The target was a DUF6894 family protein from Bradyrhizobium: MEHAARLGILELMPKYFFHVHSAKPSHDEVGEDLPDDETAWRAATRLVGEVMRDINGKFRPGQDWSLEVTNEARKPIYFITIGSRKLA

The starting binder was a nanobody: QVQLVESGGGLVQPGGSLRLSCAASGFGFVILYMGWYRQAPGKQRELVARFTFYVGPSYADSVKGRFTISGDNAKNTVYLQMNSLKPEDTAVYYCNAYVFYLDGPPDSDDYWGQGTQVTVSS

The two are predicted to dock like this:
């Protein structure tokens, strides 16, 4: 308890922004407070996984989309591209 | 399209509690996150809490420790448990959902509920 309280007082959590890109630009203006880039990467892969599960074949092959993660300085640090196509 | 249905607002005394709920209905979308914003008269709308299925809950500093946002297993409903309410929490509370449309080219947009009044007064 006291150790956790000290960490909460003394540490500022960086903010990460998760931008889903598709037919039009989108941007996450709220962001998520995460302790480090590794945690942001795990969240990014979870986001993509949940979207792919929920799509369940509803979008057409060839309709690409991507996830861009930016840090607090708005610098891109991760990029995941989802592409697909129908082969004859 | 997406429709957001809010409930749970009302009049409560200082120190009291309320539970807001918001259910998203419709077809052909995936919800990326849901949240609650509020707007008091003469003020700008502000984020209160957000729930994402990839990180979990987050809160504005003014409500941390008093409010709890949660989502259900279906991911289409979000709740806001508001405890230790103060007069400054008086506002219209709006449900928000950010959705990824799947019908045609992938696209995303924000959707908003009609708002529910929360009044904290003696």

The site combined a hydrophobic patch (target F18, V20, L47, V51, I55 and W65), an acidic loop carrying D28 and E32, and a helix presenting E50 and D54. Binder L32, Y54, F100 and L102 lay against the patch, while R50 paired with the acidic loop. All structures and changes in binding were computed, not measured.

The first candidate changed the binder from Y to R at position 33 and F to R at position 53. Y33 had no steady partner, and F53 only grazed target R46 and E50. When these substitutions were introduced, the predicted complex was tighter, and this became the parent sequence. In a shifted pose, R33 formed salt bridges with target D28 and E32, and R53 with target E50 and D54. Matching the acidic surface probably helped, though neither arginine could be credited alone.

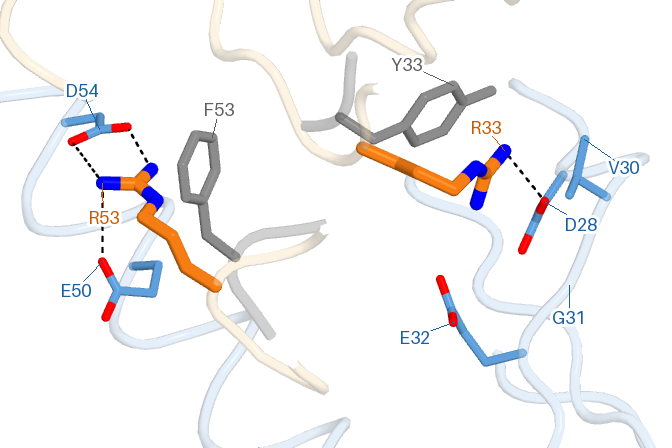
Y to R at position 33 and F to R at position 53 (old side chains gray, new orange) are shown with target D28, E32, E50 and D54 (blue). Here and below, any dashes link polar atoms that lie close in one sampled model; the text goes by what most predictions agree on, which may be fewer bonds.

Next came R to S at position 53 and Y to A at position 54. R53 had paired with the helix's acids, while Y54 lay against target F18, A43, R46 and L47. With these changes, the binder was expected to bind less tightly. Serine offered only a hydrogen bond to target E50, and alanine reached only R46 and L47, suggesting losses in both charge pairing and burial.

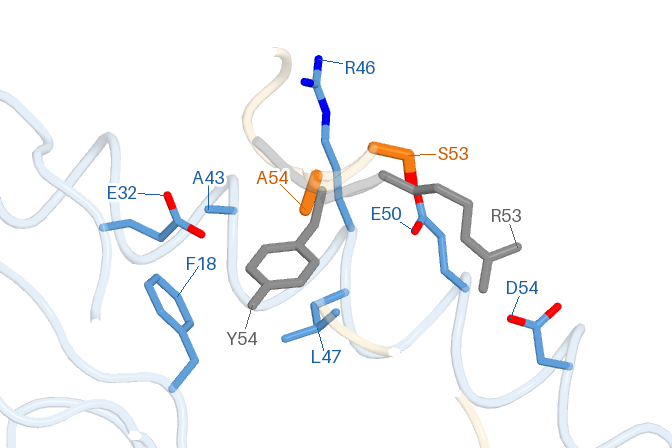
Binder S53 and A54 are shown with target F18, R46, L47 and E50.

Y to R at position 54 and V to P at position 55 were examined together, replacing that ring and a valine that touched target E32 and L34. Predicted binding was greatly diminished. No reliable pose emerged, so contacts could not explain the loss.

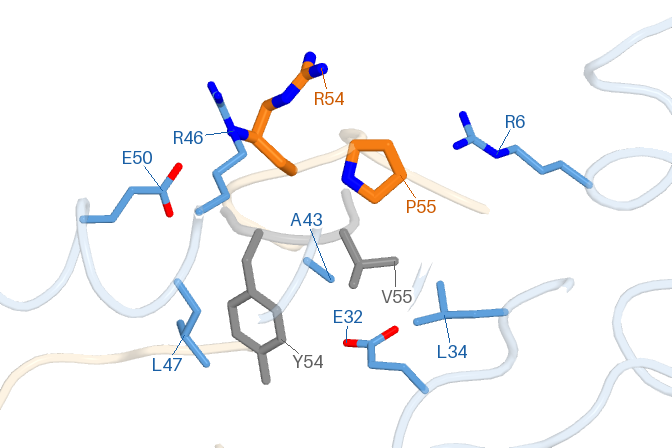
Binder R54 and P55 appear with target E32, L34 and R46.

Y to A at position 54 was then paired with D to Y at position 109, where the aspartate had touched target S26 and hydrogen-bonded to the H27 backbone. The computed affinity, set against the parent sequence, came out far behind. Alanine missed target F18 and Y109 found no steady partner, so either loss could have mattered.

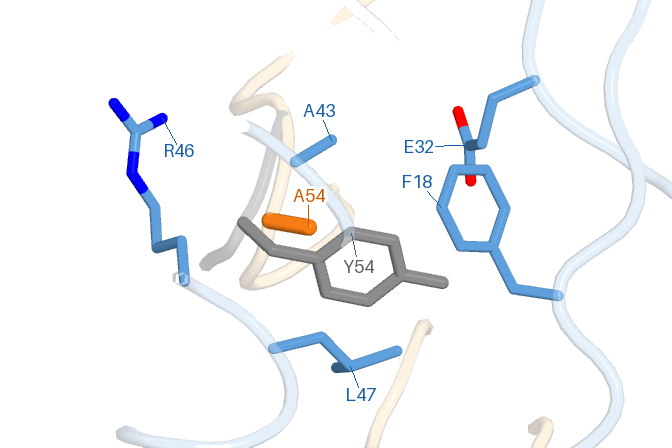
Binder A54 is shown with target F18, A43 and L47.

In CDR3, L to V at position 102 accompanied P to T at position 106. L102 had rested on target I55 and K58, and P106 had brushed K24. Judged against the parent sequence, the modelled hold was neither firmer nor looser, and the parent was kept. V102 touched target I55 and F59, apparently an adequate hydrophobic exchange, while T106 made no lasting contact.

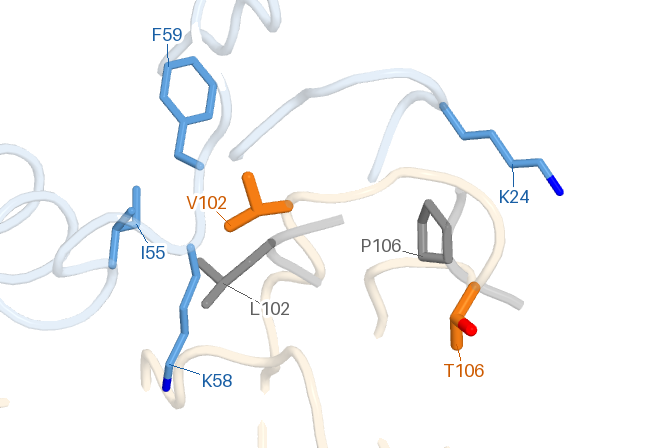
Binder V102 and T106 appear with target K24, I55 and F59.

Another candidate combined R to Y at position 33, Y to F at position 54 and D to T at position 109, which had engaged the target's acidic loop, hydrophobic patch and S26–H27 segment, respectively. When these were introduced, the predicted complex was weaker. F54 preserved the tyrosine's contacts, so the likelier causes were the salt bridges lost at 33 and the loop contacts lost at 109.

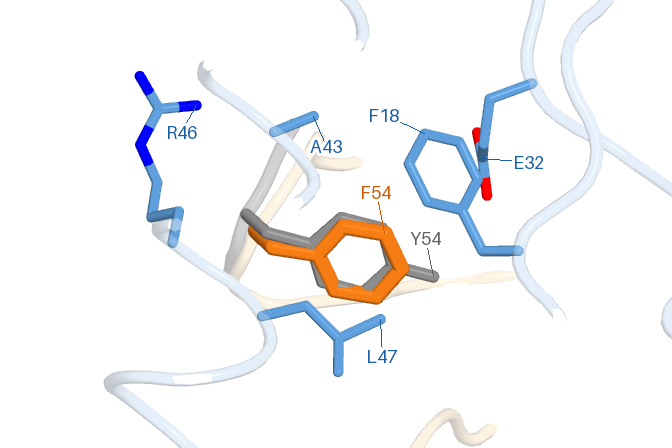
Binder F54 is shown with target F18, A43, R46 and L47.

L to Y at position 32 came with R to K at position 50 and R to M at position 53. L32 had touched target V20, R50 had paired with target E32 and D33, and R53 with target E50 and D54. This binder was expected to bind much less tightly. The pose shifted, with Y32 taking over target F18 from binder Y54. K50 kept the bridge to target E32 but not D33, and M53 could form none, so crowding and lost charge pairing were both plausible causes.

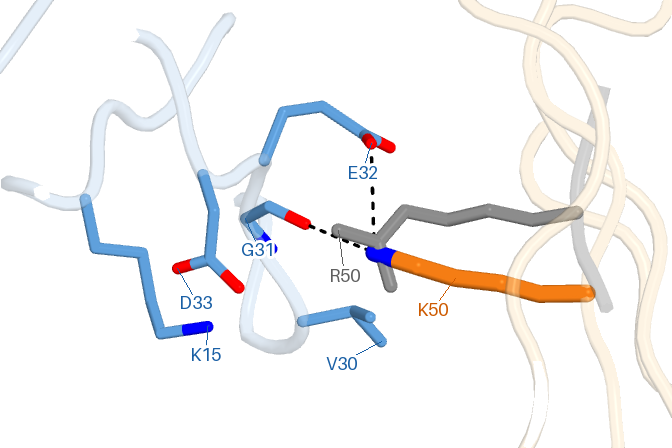
Binder K50 appears with target V30, G31, E32 and D33.

L to M at position 32 and F to Y at position 100 were examined next. Both old residues had touched target V20, with F100 also against S22, V51 and W65. Predicted binding was sharply diminished, and no dependable pose was found. A hydroxyl may have been awkward in that largely nonpolar spot, but its effect was not isolated.

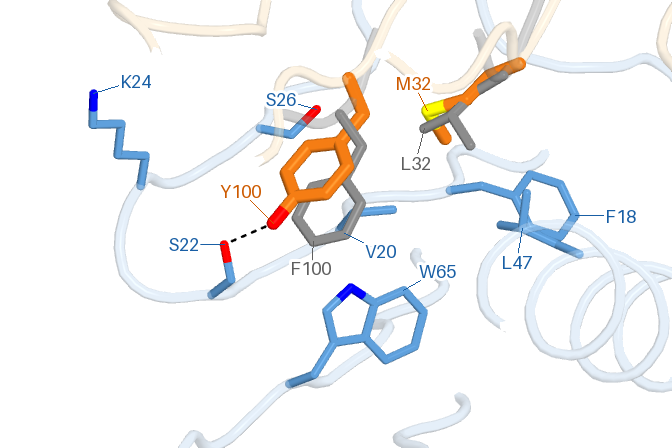
Binder M32 and Y100 are shown with target V20, S22 and W65.

Y to L at position 54 and L to S at position 102 replaced residues lying against target F18 and I55, respectively. The computed affinity came out far behind that of the parent sequence. L54 stayed on the target helix but missed F18, while S102 kept target I55 but lost K58. Poorer hydrophobic coverage was a likely reason.

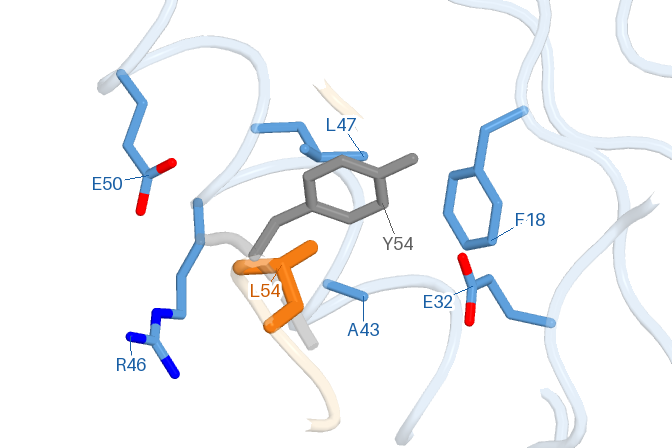
Binder L54 appears with target F18, A43, R46 and L47.

L to R at position 32 and Y to D at position 54 altered the side chains covering target V20, F18 and L47. Against the parent sequence, the modelled hold was far looser. The pose was uncertain, although burying charges against hydrophobic residues would generally be costly.

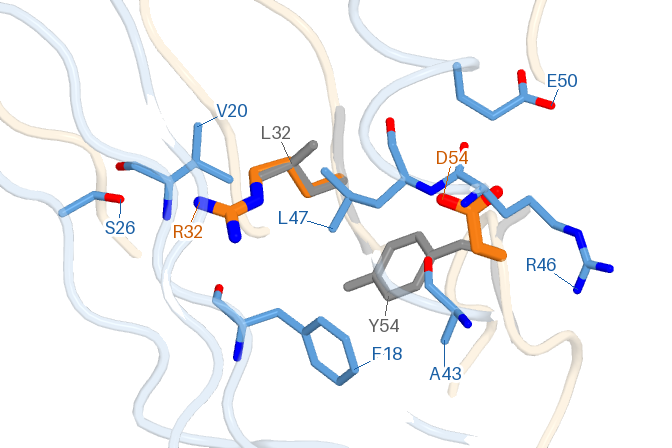
Binder R32 and D54, laid onto the parent's pose, are shown with target F18, V20 and L47.

L to W at position 32 was combined with T to H at position 52. The leucine had met target V20, and the threonine had grazed E32. When these were introduced, the predicted complex was much weaker. The binder docked differently, with W32 on target A43, R46 and L47 and H52 skimming the helix, perhaps because the original pose could not fit the added bulk.

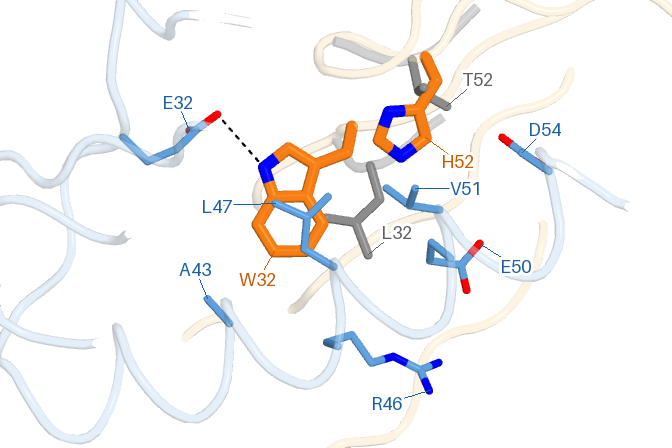
Binder W32 and H52 appear with target A43, R46 and L47, with the parent laid onto this candidate's pose.

Y to H at position 54 and F to Y at position 100 changed the rings lying against target F18 and W65, respectively. With this pair, the binder was expected to bind less tightly. H54 retained the tyrosine's contacts, whereas Y100 kept only target V51, pointing to position 100 as the likelier cause.

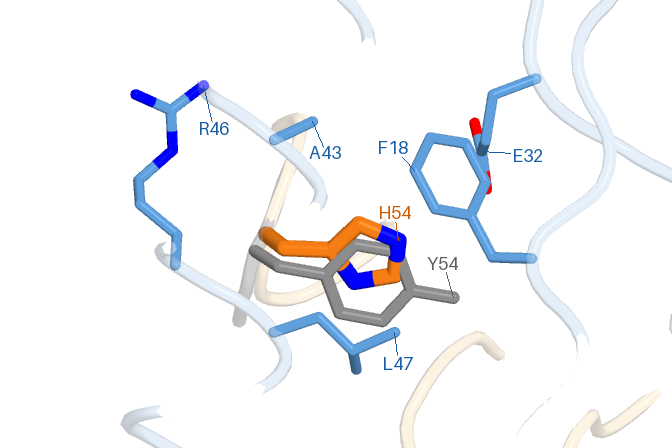
Binder H54 is shown with target F18, A43, R46 and L47.

Y to G at position 54 and L to Y at position 102 were then examined, replacing the ring on target F18 and L47 and the leucine on I55 and K58. Predicted binding was enhanced, and this became the parent sequence. G54 kept only its backbone hydrogen bond to target R46, Y102 added target F59, and binder T52 now hydrogen-bonded to target E32. Broader packing at 102 or a more flexible CDR2 may have offset the missing ring.

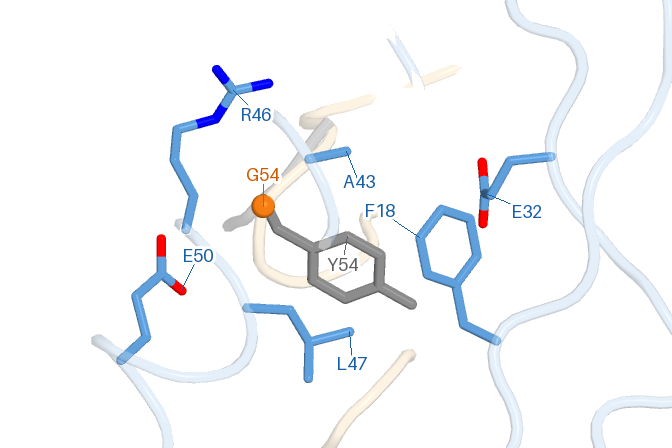
Binder G54 appears with target F18, E32, R46 and L47.

G to Y at position 54 came with D to H at position 109. The glycine had bonded to target R46, and the aspartate to the H27 backbone. The computed affinity, set against the parent sequence, came out far behind. Y54 regained target F18 and L47, but H109 had no steady partner and binder T52 lost target E32. Since an earlier parent had accommodated Y54, losing D109 was the stronger suspect.

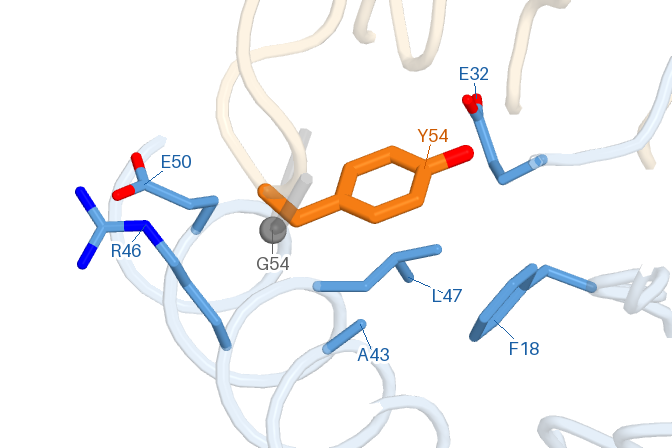
Binder Y54 is shown with target F18, E32, R46 and L47.

T to V at position 52, G to Q at position 54 and Y to F at position 102 changed the partners of target E32, R46 and I55, respectively. The modelled hold was looser than the parent's. In a different pose, V52 met target D54, Q54 bonded to target F18 and S26, and F102 moved to target L34, P35 and T39. So broad a rearrangement obscured any single cause.

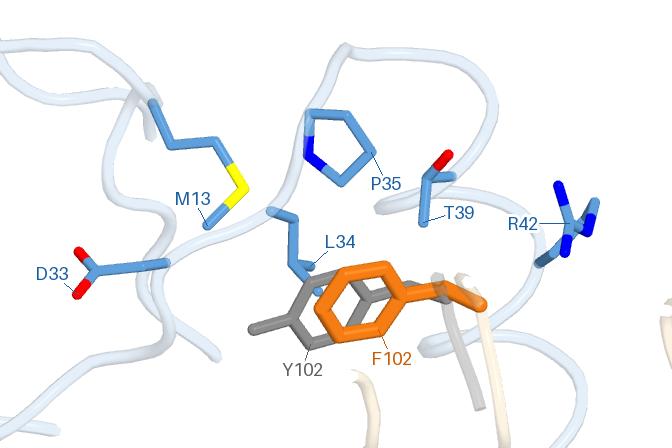
Binder F102 appears with target L34, P35 and T39, with the parent laid onto this candidate's pose.

Y to F at position 101 accompanied Y to W at position 102. Y101 had brushed target S22, while Y102 covered I55, K58 and F59. When these were introduced, the predicted complex was about as tight, and the parent sequence stayed. The contacts were unchanged, suggesting that either large ring suited position 102.

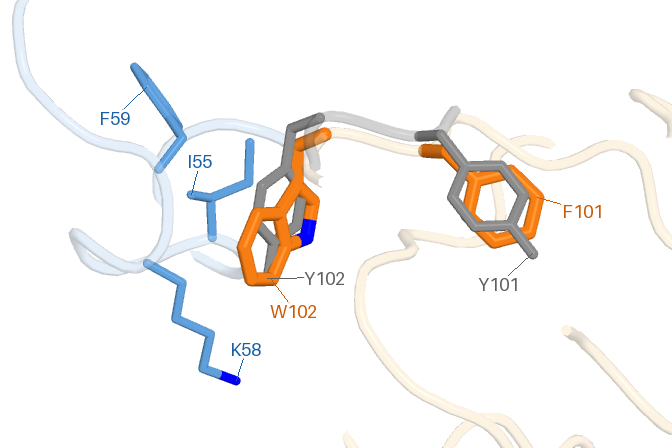
Binder F101 and W102 are shown with target I55, K58 and F59.

R to H at position 33 and R to F at position 53 replaced the arginines paired with target D28, E32, E50 and D54. With these changes, the binder was expected to bind far less tightly. No trustworthy pose emerged, but lost charge complementarity was a reasonable inference.

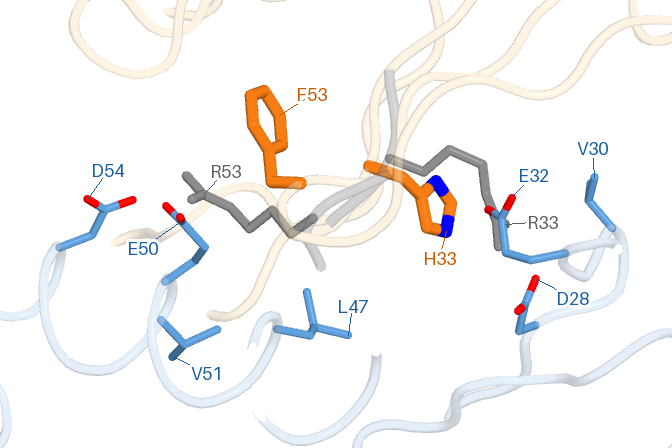
Binder H33 and F53 appear with target D28, E32, E50 and D54.

Y to R at position 98, D to L at position 103 and D to G at position 107 were examined together. Y98 had bonded to the target F18 backbone and touched H27 and D28, while neither aspartate had a steady partner. Predicted binding was enhanced, making this the parent sequence. R98 kept the bond to target F18 and added bonds to S26, the G107 backbone bonded to target K24, and L103 grazed target K58. Extra hydrogen bonding and less negative charge near an acidic target may both have contributed.

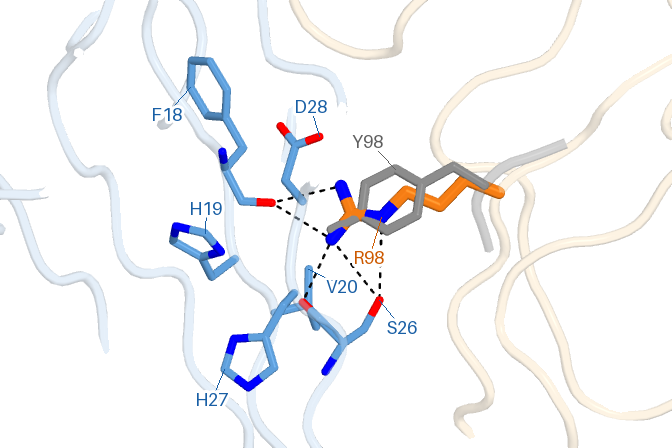
Binder R98 is shown with target F18, S26, H27 and D28.

R to Y at position 50 was paired with G to P at position 54. R50 had engaged target E32 and the G31 backbone, and G54 had bonded to target R46. The computed affinity came out behind that of the parent sequence. Y50 kept the bond to target G31, but neither it nor binder R33 formed a salt bridge with E32, and P54 traded the backbone bond for packing against the helix. The polar losses probably outweighed that packing.

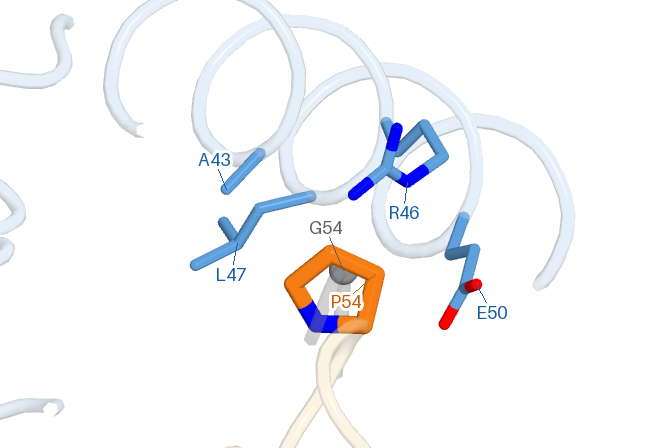
Binder P54 appears with target A43, R46 and L47.

The best design was the eighteenth candidate, predicted to bind far better than the start. It carried R33, R53, G54, R98, Y102, L103 and G107: QVQLVESGGGLVQPGGSLRLSCAASGFGFVILRMGWYRQAPGKQRELVARFTRGVGPSYADSVKGRFTISGDNAKNTVYLQMNSLKPEDTAVYYCNARVFYYLGPPGSDDYWGQGTQVTVSS

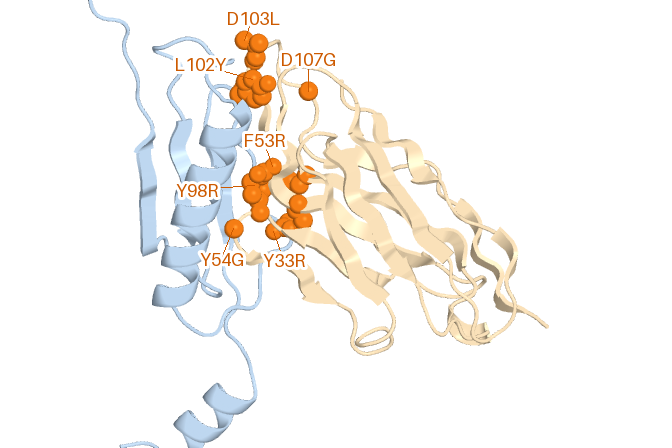
The final complex is shown with the target pale blue, the binder pale orange and side chains that differ from the start as orange spheres.

Overall, the predictions favored a binder with positive charge around a hydrophobic center, although no substitution was tested alone. They favored arginines at 33, 50 and 53 facing the target's acids, phenylalanine at 100 against target V20, V51 and W65, and a large aromatic at 102 over target I55, K58 and F59. Hydrogen bonds from binder T52, G54, R98, G107 and D109 completed the interface, and position 54 did not need a ring in that setting. The changes to avoid, judging by the candidates predicted to bind less well, were removing the arginines at 33, 50 or 53, replacing L32, T52 or D109, and adding a hydroxyl to F100.